Redesigning an antibody Fv against phosphoribosylpyrophosphate synthetase from Owenweeksia hongkongensis

The site on this target poses a mixed chemical problem. Aromatic and aliphatic side chains sit close to acids and lysines, with small polar loop residues in between. A binder has to bury grease against grease and also meet each charge with its opposite, often within the same loop. The target is phosphoribosylpyrophosphate synthetase from the marine bacterium Owenweeksia hongkongensis, possibly a single domain of it, and the binder is an antibody Fv with one heavy and one light chain. Every structure and every binding outcome here is a computer prediction; nothing has been measured.

Target sequence: MDNQYGTLSEATNALQKKGYELDFTFKPEAIVCKAINKTYEPEDFHIDEFHRFEGMSNPDDMSVVYAVTTIDGNKGMLIDAYGAYSSLSQKMAQKIRMH

Starting binder, heavy and light chains: VH: EVQLVESGGGLVQPGGSLRLSCEASEITLSKYYMNWVRQAPGKGLEWVSIILDTGNTYYADSVKGRFTISRDNSKNTMYLQMNSLRAEDTAVYYCARGTPYIPFDFWGQGTLVTVSS VL: QSVLTQPPSVSAAPGQKVTISCSGSSSNIGLMFPSWYQQLPGTAPKLLIYDSDDRASGIPDRFSGSKSGTSATLGITGLQTGDEADYYCGTDDVDRIQYVFGGGTKLTVL

Predicted structure:
């Protein structure tokens, strides 16, 4: 995908300036934002954009940041440090992969 | 109860090789992130390598090109193949289980690797 | 030299409170959710805290975690002599695509 940033940290800085200020965490069936004490199931959010970064010494090394907007209008970032989606539920995995 | 048992440590000369094993019980290793973490005598923890449930592998810079993590699902066992060993690789090597959600929630008791002339 | 910085040692009397700091950067503590590990003398490490502030199974509520900016803190109240151990913070570093630990903090209960 189009990746115009040199590092994931640079991408997260840019996303924060676009209003993606919350931090989301993966759970098997949902994403969670502790700062606002909210849990969102796959149908309750969408991914607006994502940025993938490969390791310099091994191109199979990857991390991904997803820009997320929830159905109640919250915007934030979801980081997958290893590109790992096999332990997610089928709904979550399909949601993440389709973007 | 979940158990992780490391083996294969020992004394080896610089430039030599060893293969460590981590055998799991009460869990299926291929469903988890499996890690090697080492601790040199009197020093802190150093992450070494991970194999994801997908089979993808990642390594610390200090071991890239010398160490290879792998898994044999039929034996429910993870391995660390260590080549071109150096004195600074001397450590207790732990295997540790994780998931994308909870890191290192179970640890083995470790196996000692000593690299010395 | 550790990517994450911890004080080498801290001490407090039984029954007191202690905090242990862990200083990192935007690519690790700033963006990710640190964990804390206890290593009692002669034993393997044990997970105490994950996701910045969630206690692992079986960990009493006198252990707590938090993060602010690029720093994480482990708090221990009601100190017991059995808490004397080495404590490590750890987290993913998203730019390195590696897991990183702090250098460790030795807690002495006097």
């Amino acid at each position: 995908m189009d990746n115009q940033y040199g590092t994931l940290s640079e991408a997260t800085n840019a996303l924060q300036k676009k209003g993606y200020e919350l931090d989301f965490t993966f759970k098997p069936e949902a994403i969670v934002c502790k700062a606002i004490n909210k849990t969102y199931e796959p149908e309750d959010f969408h991914i607006d954009e994502f940025h993938r970064f490969e390791g310099m010494s091994n191109p199979d090394d990857m991390s991904v940041v997803y820009a997320v907007t929830t159905i109640d209008g919250n915007k934030g970032m979801l980081i997958d440090a290893y590109g790992a989606y096999s332990s997610l539920s089928q709904k979550m995995a399909q949601k993440i992969r389709m973007h | 109860e979940v158990q992780l048992v490391e083996s294969g440590g020992g004394l080896v000369q610089p430039g030599g090789s060893l293969r460590l094993s981590c055998e799991a019980s009460e869990i299926t290793l291929s469903k988890y992130y499996m890690n090697w973490v080492r601790q040199a005598p009197g020093k802190g923890l150093e992450w070494v390598s991970i194999i994801l449930d997908t089979g993808n592998t990642y390594y610390a810079d200090s071991v890239k090109g010398r160490f290879t993590i792998s898994r044999d699902n039929s034996k429910n066992t993870m391995y660390l193949q260590m080549n071109s060993l150096r004195a600074e690789d001397t450590a207790v090597y732990y295997c540790a289980r994780g998931t994308p959600y909870i890191p290192f929630d179970f640890w083995g008791q470790g196996t000692l690797v000593t690299v010395s002339s | 030299q550790s990517v994450l910085t911890q004080p080498p040692s801290v001490s407090a009397a039984p029954g007191q409170k202690v905090t242990i700091s862990c200083s990192g950067s935007s690519s690790n503590i700033g963006l990710m959710f640190p964990s804390w590990y206890q290593q009692l003398p002669g034993t393997a490490p044990k997970l105490l805290i994950y996701d910045s502030d969630d206690r692992a199974s079986g960990i009493p509520d006198r252990f707590s975690g938090s993060k602010s900016g690029t720093s994480a803190t482990l708090g221990i109240t009601g100190l017991q002599t059995g808490d004397e151990a080495d404590y490590y913070c750890g987290t993913d570093d998203v730019d390195r695509i590696q897991y990183v630990f702090g250098g460790g903090t030795k807690l002495t209960v006097l």

Residues are numbered sequentially along each chain as shown, not by an antibody scheme. In the starting model, the heavy chain covers target Y82, D61, S87 and F26, while the light chain reaches target K27, K34, I79 and L8. Each round tries its swaps on the working design, which changes only when a variant is predicted to be better.

Round 1. The swaps are heavy-chain P100K+Y101F, side by side in CDR-H3. P100 rests on target S87. Y101 lies against target F26, K27 and P28, and its hydroxyl hydrogen-bonds to S87. The double variant is a better predicted binder and becomes the working design. K100 now forms a salt bridge with target D80, hydrogen-bonds to the backbone of A84 and touches F26 and L88. F101 gives up the hydrogen bonds but keeps its greasy contacts and adds L88. A likely reason is the new charge pairing with D80, though the two swaps are not separated.

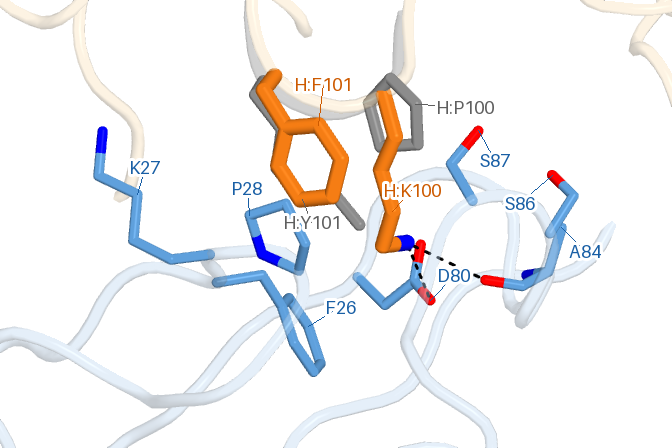
Heavy-chain P100K and Y101F, with the old side chains in gray, the new ones in orange and target residues including F26, D80 and S87 in blue. The close-ups each come from a single predicted structure, whose polar contacts are dashed; the text goes by what most predictions agree on, which may be fewer bonds.

Round 2. Heavy-chain T54V+Y58E changes two CDR-H2 positions. T54 makes only slight contact with target S86. Y58 packs against target D61 and Y82 and hydrogen-bonds to the backbone of D60 and Y82. In silico the variant is on a par with the working design, which stays as it was. V54 still makes only slight contact, now with A84 and S86, while E58 places a negative charge near the negative D61. That should be unfavorable, and the contacts don't show what offsets it.

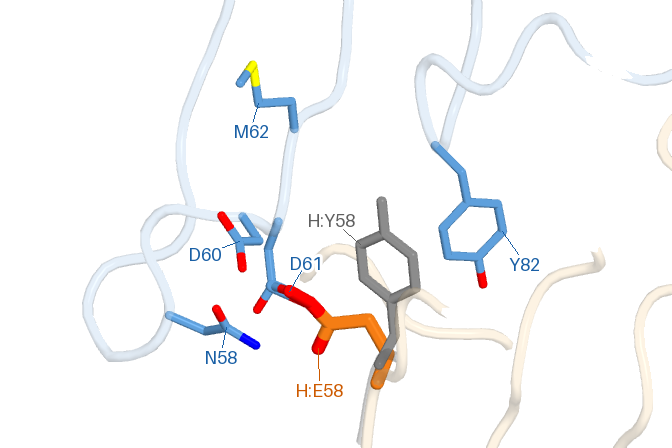
Heavy-chain Y58E beside target residues D60, D61 and Y82.

Round 3. Light-chain L31N+D51R alters CDR-L1 and CDR-L2. L31 sits against target T12 and I79. D51 forms a salt bridge with target K27, and its backbone hydrogen-bonds to K34. The variant is predicted to bind far worse, and the working design is kept. The model no longer settles on a credible arrangement of the complex, so there are no new contacts to read. One plausible cause is that R51 brings a positive charge to a spot lined by two target lysines, but L31N could contribute too.

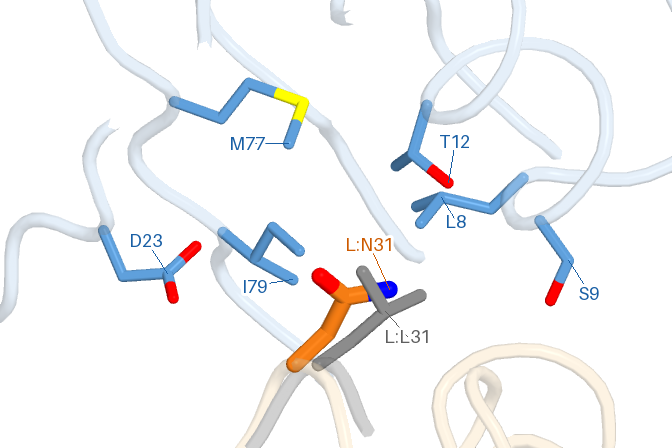
Light-chain L31N, laid onto the earlier design's pose, near target residues T12 and I79.

Round 4. The swaps are heavy-chain Y58R + light-chain D92V. Y58 still has the contacts described in round 2, and D92, in CDR-L3, touches target A81 and hydrogen-bonds to Y82. The modelled interface improves, and both swaps are carried forward. R58 forms a salt bridge with target D61, hydrogen-bonds to its backbone and stays packed on Y82. V92 has only slight contact with A81 and Y82, and a light-chain D95 hydrogen bond to the backbone of L8 disappears. The opposite charge facing D61 probably helps, with D92V's share unknown.

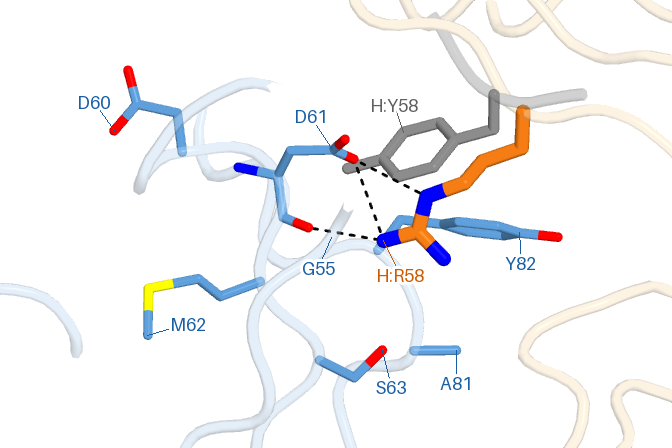
Heavy-chain Y58R near target residues D61, M62 and Y82.

Round 5. Heavy-chain K100R + light-chain D53Q tests one charged position in each chain. K100 holds target D80, the A84 backbone, F26 and L88, while D53 forms a salt bridge with target K34. The pair is expected to reduce affinity, so the working design stands. R100 keeps the salt bridge, the backbone hydrogen bond and F26 but loses L88. Q53 still touches K34 without a charge to offer it, and light-chain D51 picks up a salt bridge to K34. Losing the D53 charge may matter, but the round can't separate it from the arginine.

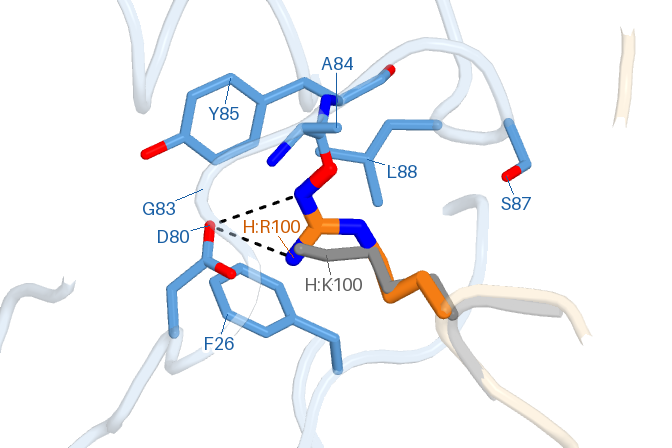
Heavy-chain K100R near target residues F26, D80 and L88.

Round 6. Heavy-chain T54V+R58H returns to CDR-H2. T54 grazes target A84, and R58 has its salt bridge and backbone hydrogen bond to D61 as well as its packing on Y82. The prediction barely moves, and the working design is unchanged. H58 still packs on D61 and Y82 but makes neither the salt bridge nor the hydrogen bond. Light-chain I97 gains contact with Y82, while the backbone hydrogen bond from light-chain D51 to K34 is lost. Why these changes balance out is not clear from the contacts.

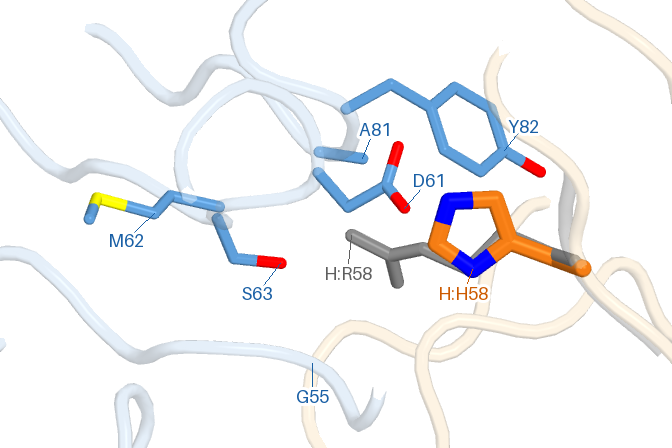
Heavy-chain R58H near target residues D61 and Y82.

Round 7. The swaps are heavy-chain F101L + light-chain V94W. F101 lies across target F26, K27, P28, S87 and L88, and V94, in CDR-L3, packs on target L8. The variant underperforms in silico by a wide margin, so neither swap is kept. The predicted complex loses its defined placement. Leucine lacks the flat aromatic ring that F101 offers F26, and tryptophan is much bulkier than valine; either could be to blame.

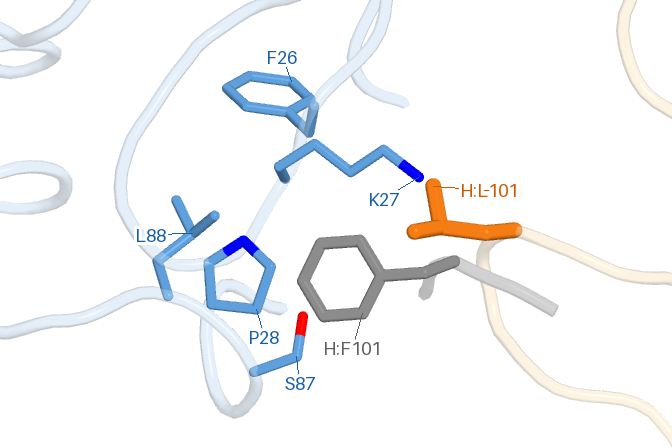
Heavy-chain F101L near target residues F26, P28 and L88.

Round 8. Heavy-chain N56G + light-chain I97L is next. N56, in CDR-H2, hydrogen-bonds to target N58 and packs on D61. I97, in CDR-L3, makes light contact with target S63, A81 and Y82. The pair is predicted to bind better and is carried forward. G56 has no side chain, but its backbone hydrogen-bonds to D61. L97 shifts its light contact to E54, G55 and S63. Elsewhere, heavy-chain L52 reaches D61 and R58 hydrogen-bonds to S63. The smaller residue may let the loop sit closer, though the gain belongs to the pair.

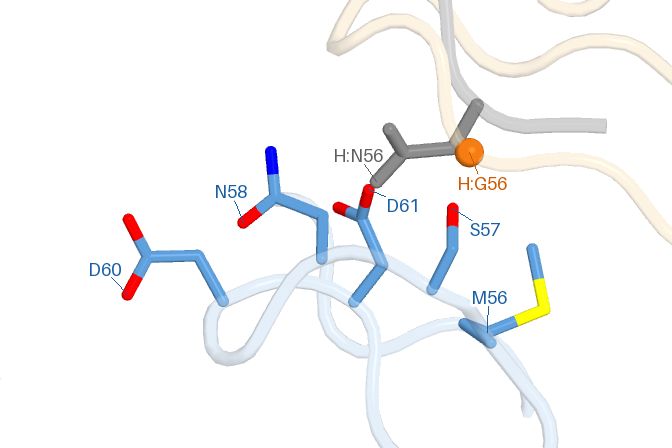
Heavy-chain N56G near target residues N58, D60 and D61.

Round 9. The swaps are heavy-chain T57R+F101W. T57 barely meets target G55 and M56, and F101 has the same five neighbors as in round 7. The modelled interface deteriorates, and the working design stays. W101 touches all five of those residues, and the backbone of R57 hydrogen-bonds to S57. Light-chain D51 even gains contacts with T25 and a salt bridge to K34, while heavy-chain L52 loses D61. This contact list doesn't account for the decline; the extra bulk of tryptophan is one possibility.

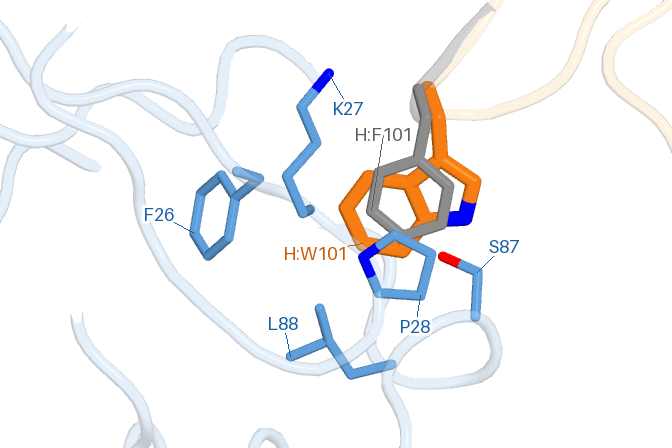
Heavy-chain F101W near target residues F26, K27 and L88.

Round 10. Heavy-chain Y33D + light-chain V92Y+V94K makes three changes. Y33, in CDR-H1, packs on target Y82 and A84; V92 now packs on A81 and Y82; V94 packs on L8. The variant is a much poorer predicted binder and is dropped. No dependable pose comes out of the model. D33 and K94 each put a charge where a nonpolar or aromatic contact had been, which is a reasonable suspicion, but no single swap can be singled out.

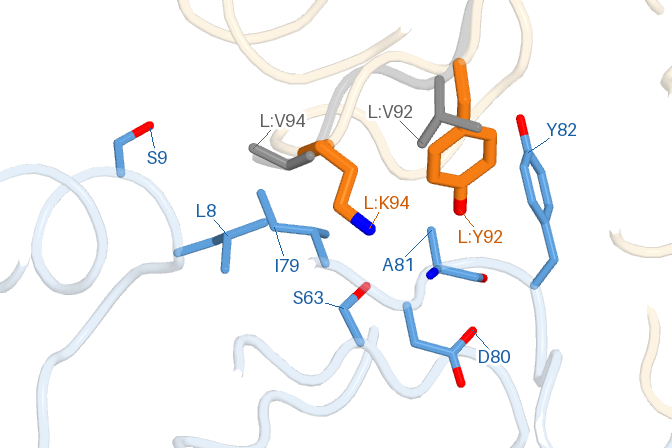
Light-chain V92Y and V94K near target residues L8, A81 and Y82.

Round 11. The swaps are heavy-chain T54S + light-chain F33Y+D51R. T54 now hydrogen-bonds to target D61, F33 packs on D23 and T25, and D51 pairs with K27 while contacting K34. Predicted binding falls steeply, and the working design is retained. Once more the model can't place the partners with confidence. Like charges at R51, K27 and K34 offer the simplest explanation, while the effects of S54 and Y33 remain hidden.

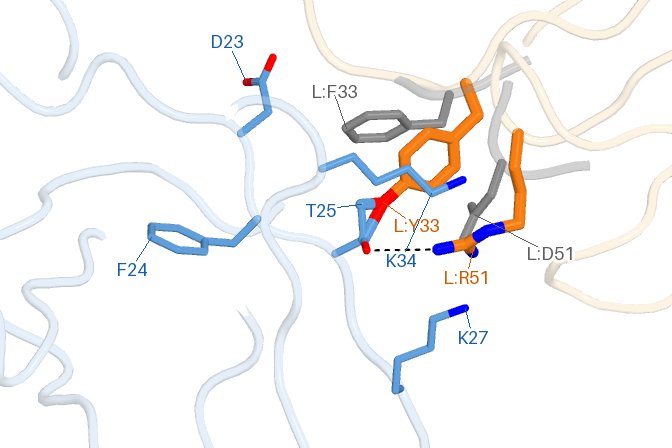
Light-chain F33Y and D51R near target residues D23, K27 and K34.

Round 12. Heavy-chain F101Y + light-chain D51R combines two positions already seen. F101 packs on target F26, K27, P28, S87 and L88, and D51 serves K27 and K34 as before. The variant is expected to reduce affinity severely, so nothing changes in the working design. The pose is again unreliable. Repulsion between R51 and the target lysines would fit, but the cost of the tyrosine can't be read separately.

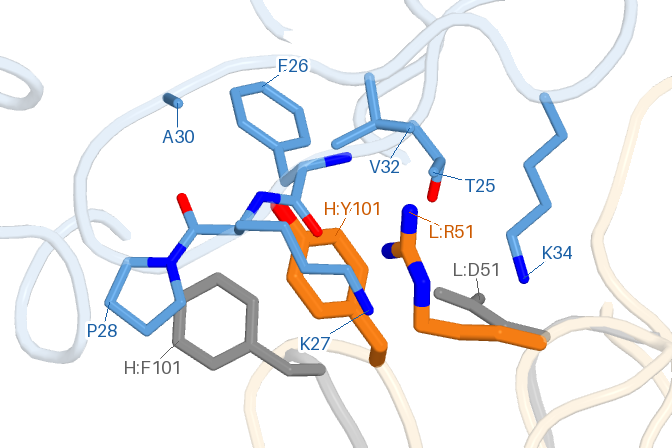
Heavy-chain F101Y and light-chain D51R, laid onto the earlier design's pose, near target residues F26, K27 and K34.

Round 13. The swaps are heavy-chain T54R + light-chain L97S. T54 hydrogen-bonds to target D61, and L97 only skims E54, G55 and S63. The result is a poorer predicted binder, and the working design holds. R54 does gain a salt bridge with D60, S97 hydrogen-bonds to S63, and light-chain D95 reaches the backbone of L8. In exchange, heavy-chain R58 loses its hydrogen bonds to S63 and the backbone of A81. A second arginine may disturb the one already working nearby.

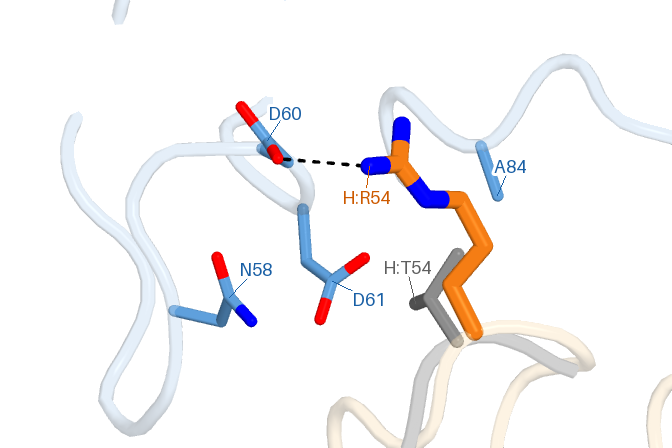
Heavy-chain T54R near target residues D60 and D61.

Round 14. Light-chain S27T+F33Y+D95A changes two CDR-L1 positions and one in CDR-L3. S27 barely meets target S9, F33 packs on D23 and T25, and D95 hydrogen-bonds to S9 and its backbone. The triple variant outperforms the working design in silico and replaces it. Y33 keeps its packing, adds K34, and hydrogen-bonds to the backbone of D23 and K34. T27 and A95 make only slight contact with S9. Light-chain K67 gains a salt bridge with D23, while V92 loses its packing and R58 its bond to S63. The tyrosine hydroxyl is a likely contributor, though not an isolated one.

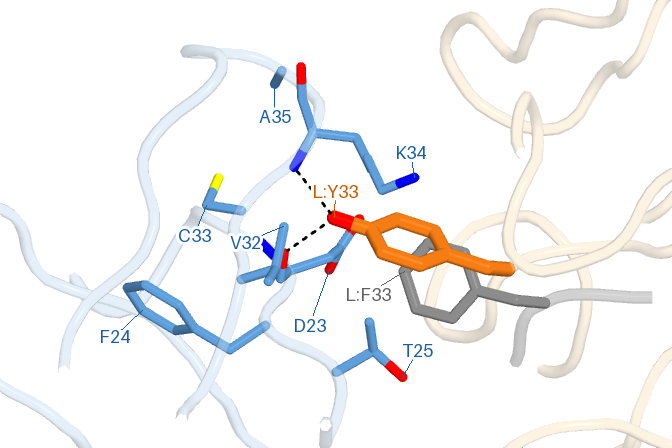
Light-chain F33Y near target residues D23, T25 and K34.

Round 15. The swaps are heavy-chain G56R + light-chain L31N. G56 lies lightly against target S57, N58 and D61, and L31 packs on T12 and I79. The variant is predicted to bind worse, and the working design remains. R56 packs on D61 without a salt bridge, N31 keeps I79 but loses T12, and light-chain Y33 adds F24. Polar asparagine suits the nonpolar I79 less well than leucine, which may explain part of the loss.

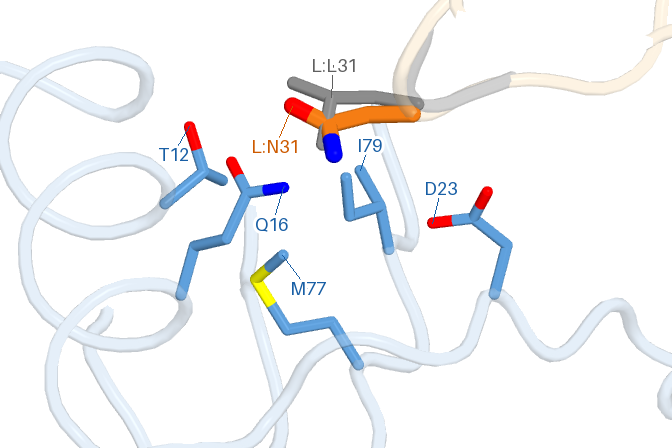
Light-chain L31N near target residues T12 and I79.

Round 16. Heavy-chain Y33F+D53G+R58W makes three swaps. Y33 packs on target Y82; D53 hydrogen-bonds to S86; R58 forms a salt bridge with D61, hydrogen-bonds to the backbone of M62 and A81, and packs on Y82. The modelled interface deteriorates, and none of the three is kept. F33 touches A84 instead of Y82, G53 has no lasting contact, and W58 packs on G55 and Y82. Heavy-chain K100 also loses L88. Tryptophan can't replace arginine's charge opposite D61, a probable part of the cost.

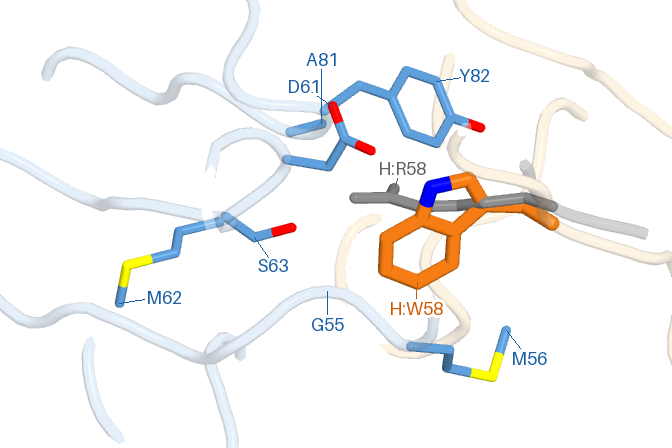
Heavy-chain R58W near target residues G55, D61 and Y82.

The best design is therefore the one from round 14, predicted to be a far better binder than the starting Fv.

Final binder, heavy and light chains: VH: EVQLVESGGGLVQPGGSLRLSCEASEITLSKYYMNWVRQAPGKGLEWVSIILDTGGTRYADSVKGRFTISRDNSKNTMYLQMNSLRAEDTAVYYCARGTKFIPFDFWGQGTLVTVSS VL: QSVLTQPPSVSAAPGQKVTISCSGSSTNIGLMYPSWYQQLPGTAPKLLIYDSDDRASGIPDRFSGSKSGTSATLGITGLQTGDEADYYCGTVDVARLQYVFGGGTKLTVL

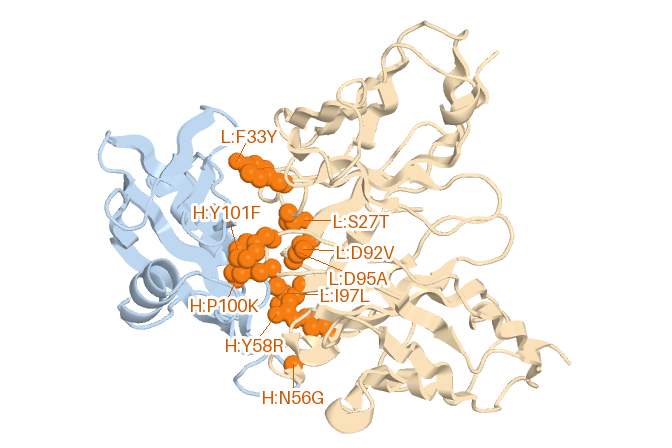
The whole final complex, with the target in pale blue, the binder in pale orange and the side chains that differ from the start as orange spheres.

What the predictions favor is a binder that matches each part of this mixed surface. On the heavy chain, position 101 looks best as phenylalanine against target F26, P28 and L88; leucine, tryptophan and tyrosine all appeared in losing variants, each with a partner swap. Lysine at 100 suits target D80, and arginine there brought no visible gain. Arginine at 58 answers D61 while resting on Y82, although histidine came out even. Glycine at 56 was favored, and arginine appeared there only in a losing pair. Y33 and D53 are worth keeping for Y82 and S86, with the caution that they were never tested alone.

On the light chain, acids at 51, 53 and 54 face target K27 and K34. The clearest warning concerns 51: arginine featured in three variants, and all three lost their pose, though always with other swaps present. Tyrosine at 33 is favored beside D23 and K34; its one failure came together with D51R. Leucine at 31 and valine at 94 should stay nonpolar and modest in size, against I79 and L8. In short, the predictions favor acids near the lysines, a base near D61 and D80, and a flat aromatic ring on F26, and they advise against putting like charges together or polar groups on the greasy patches.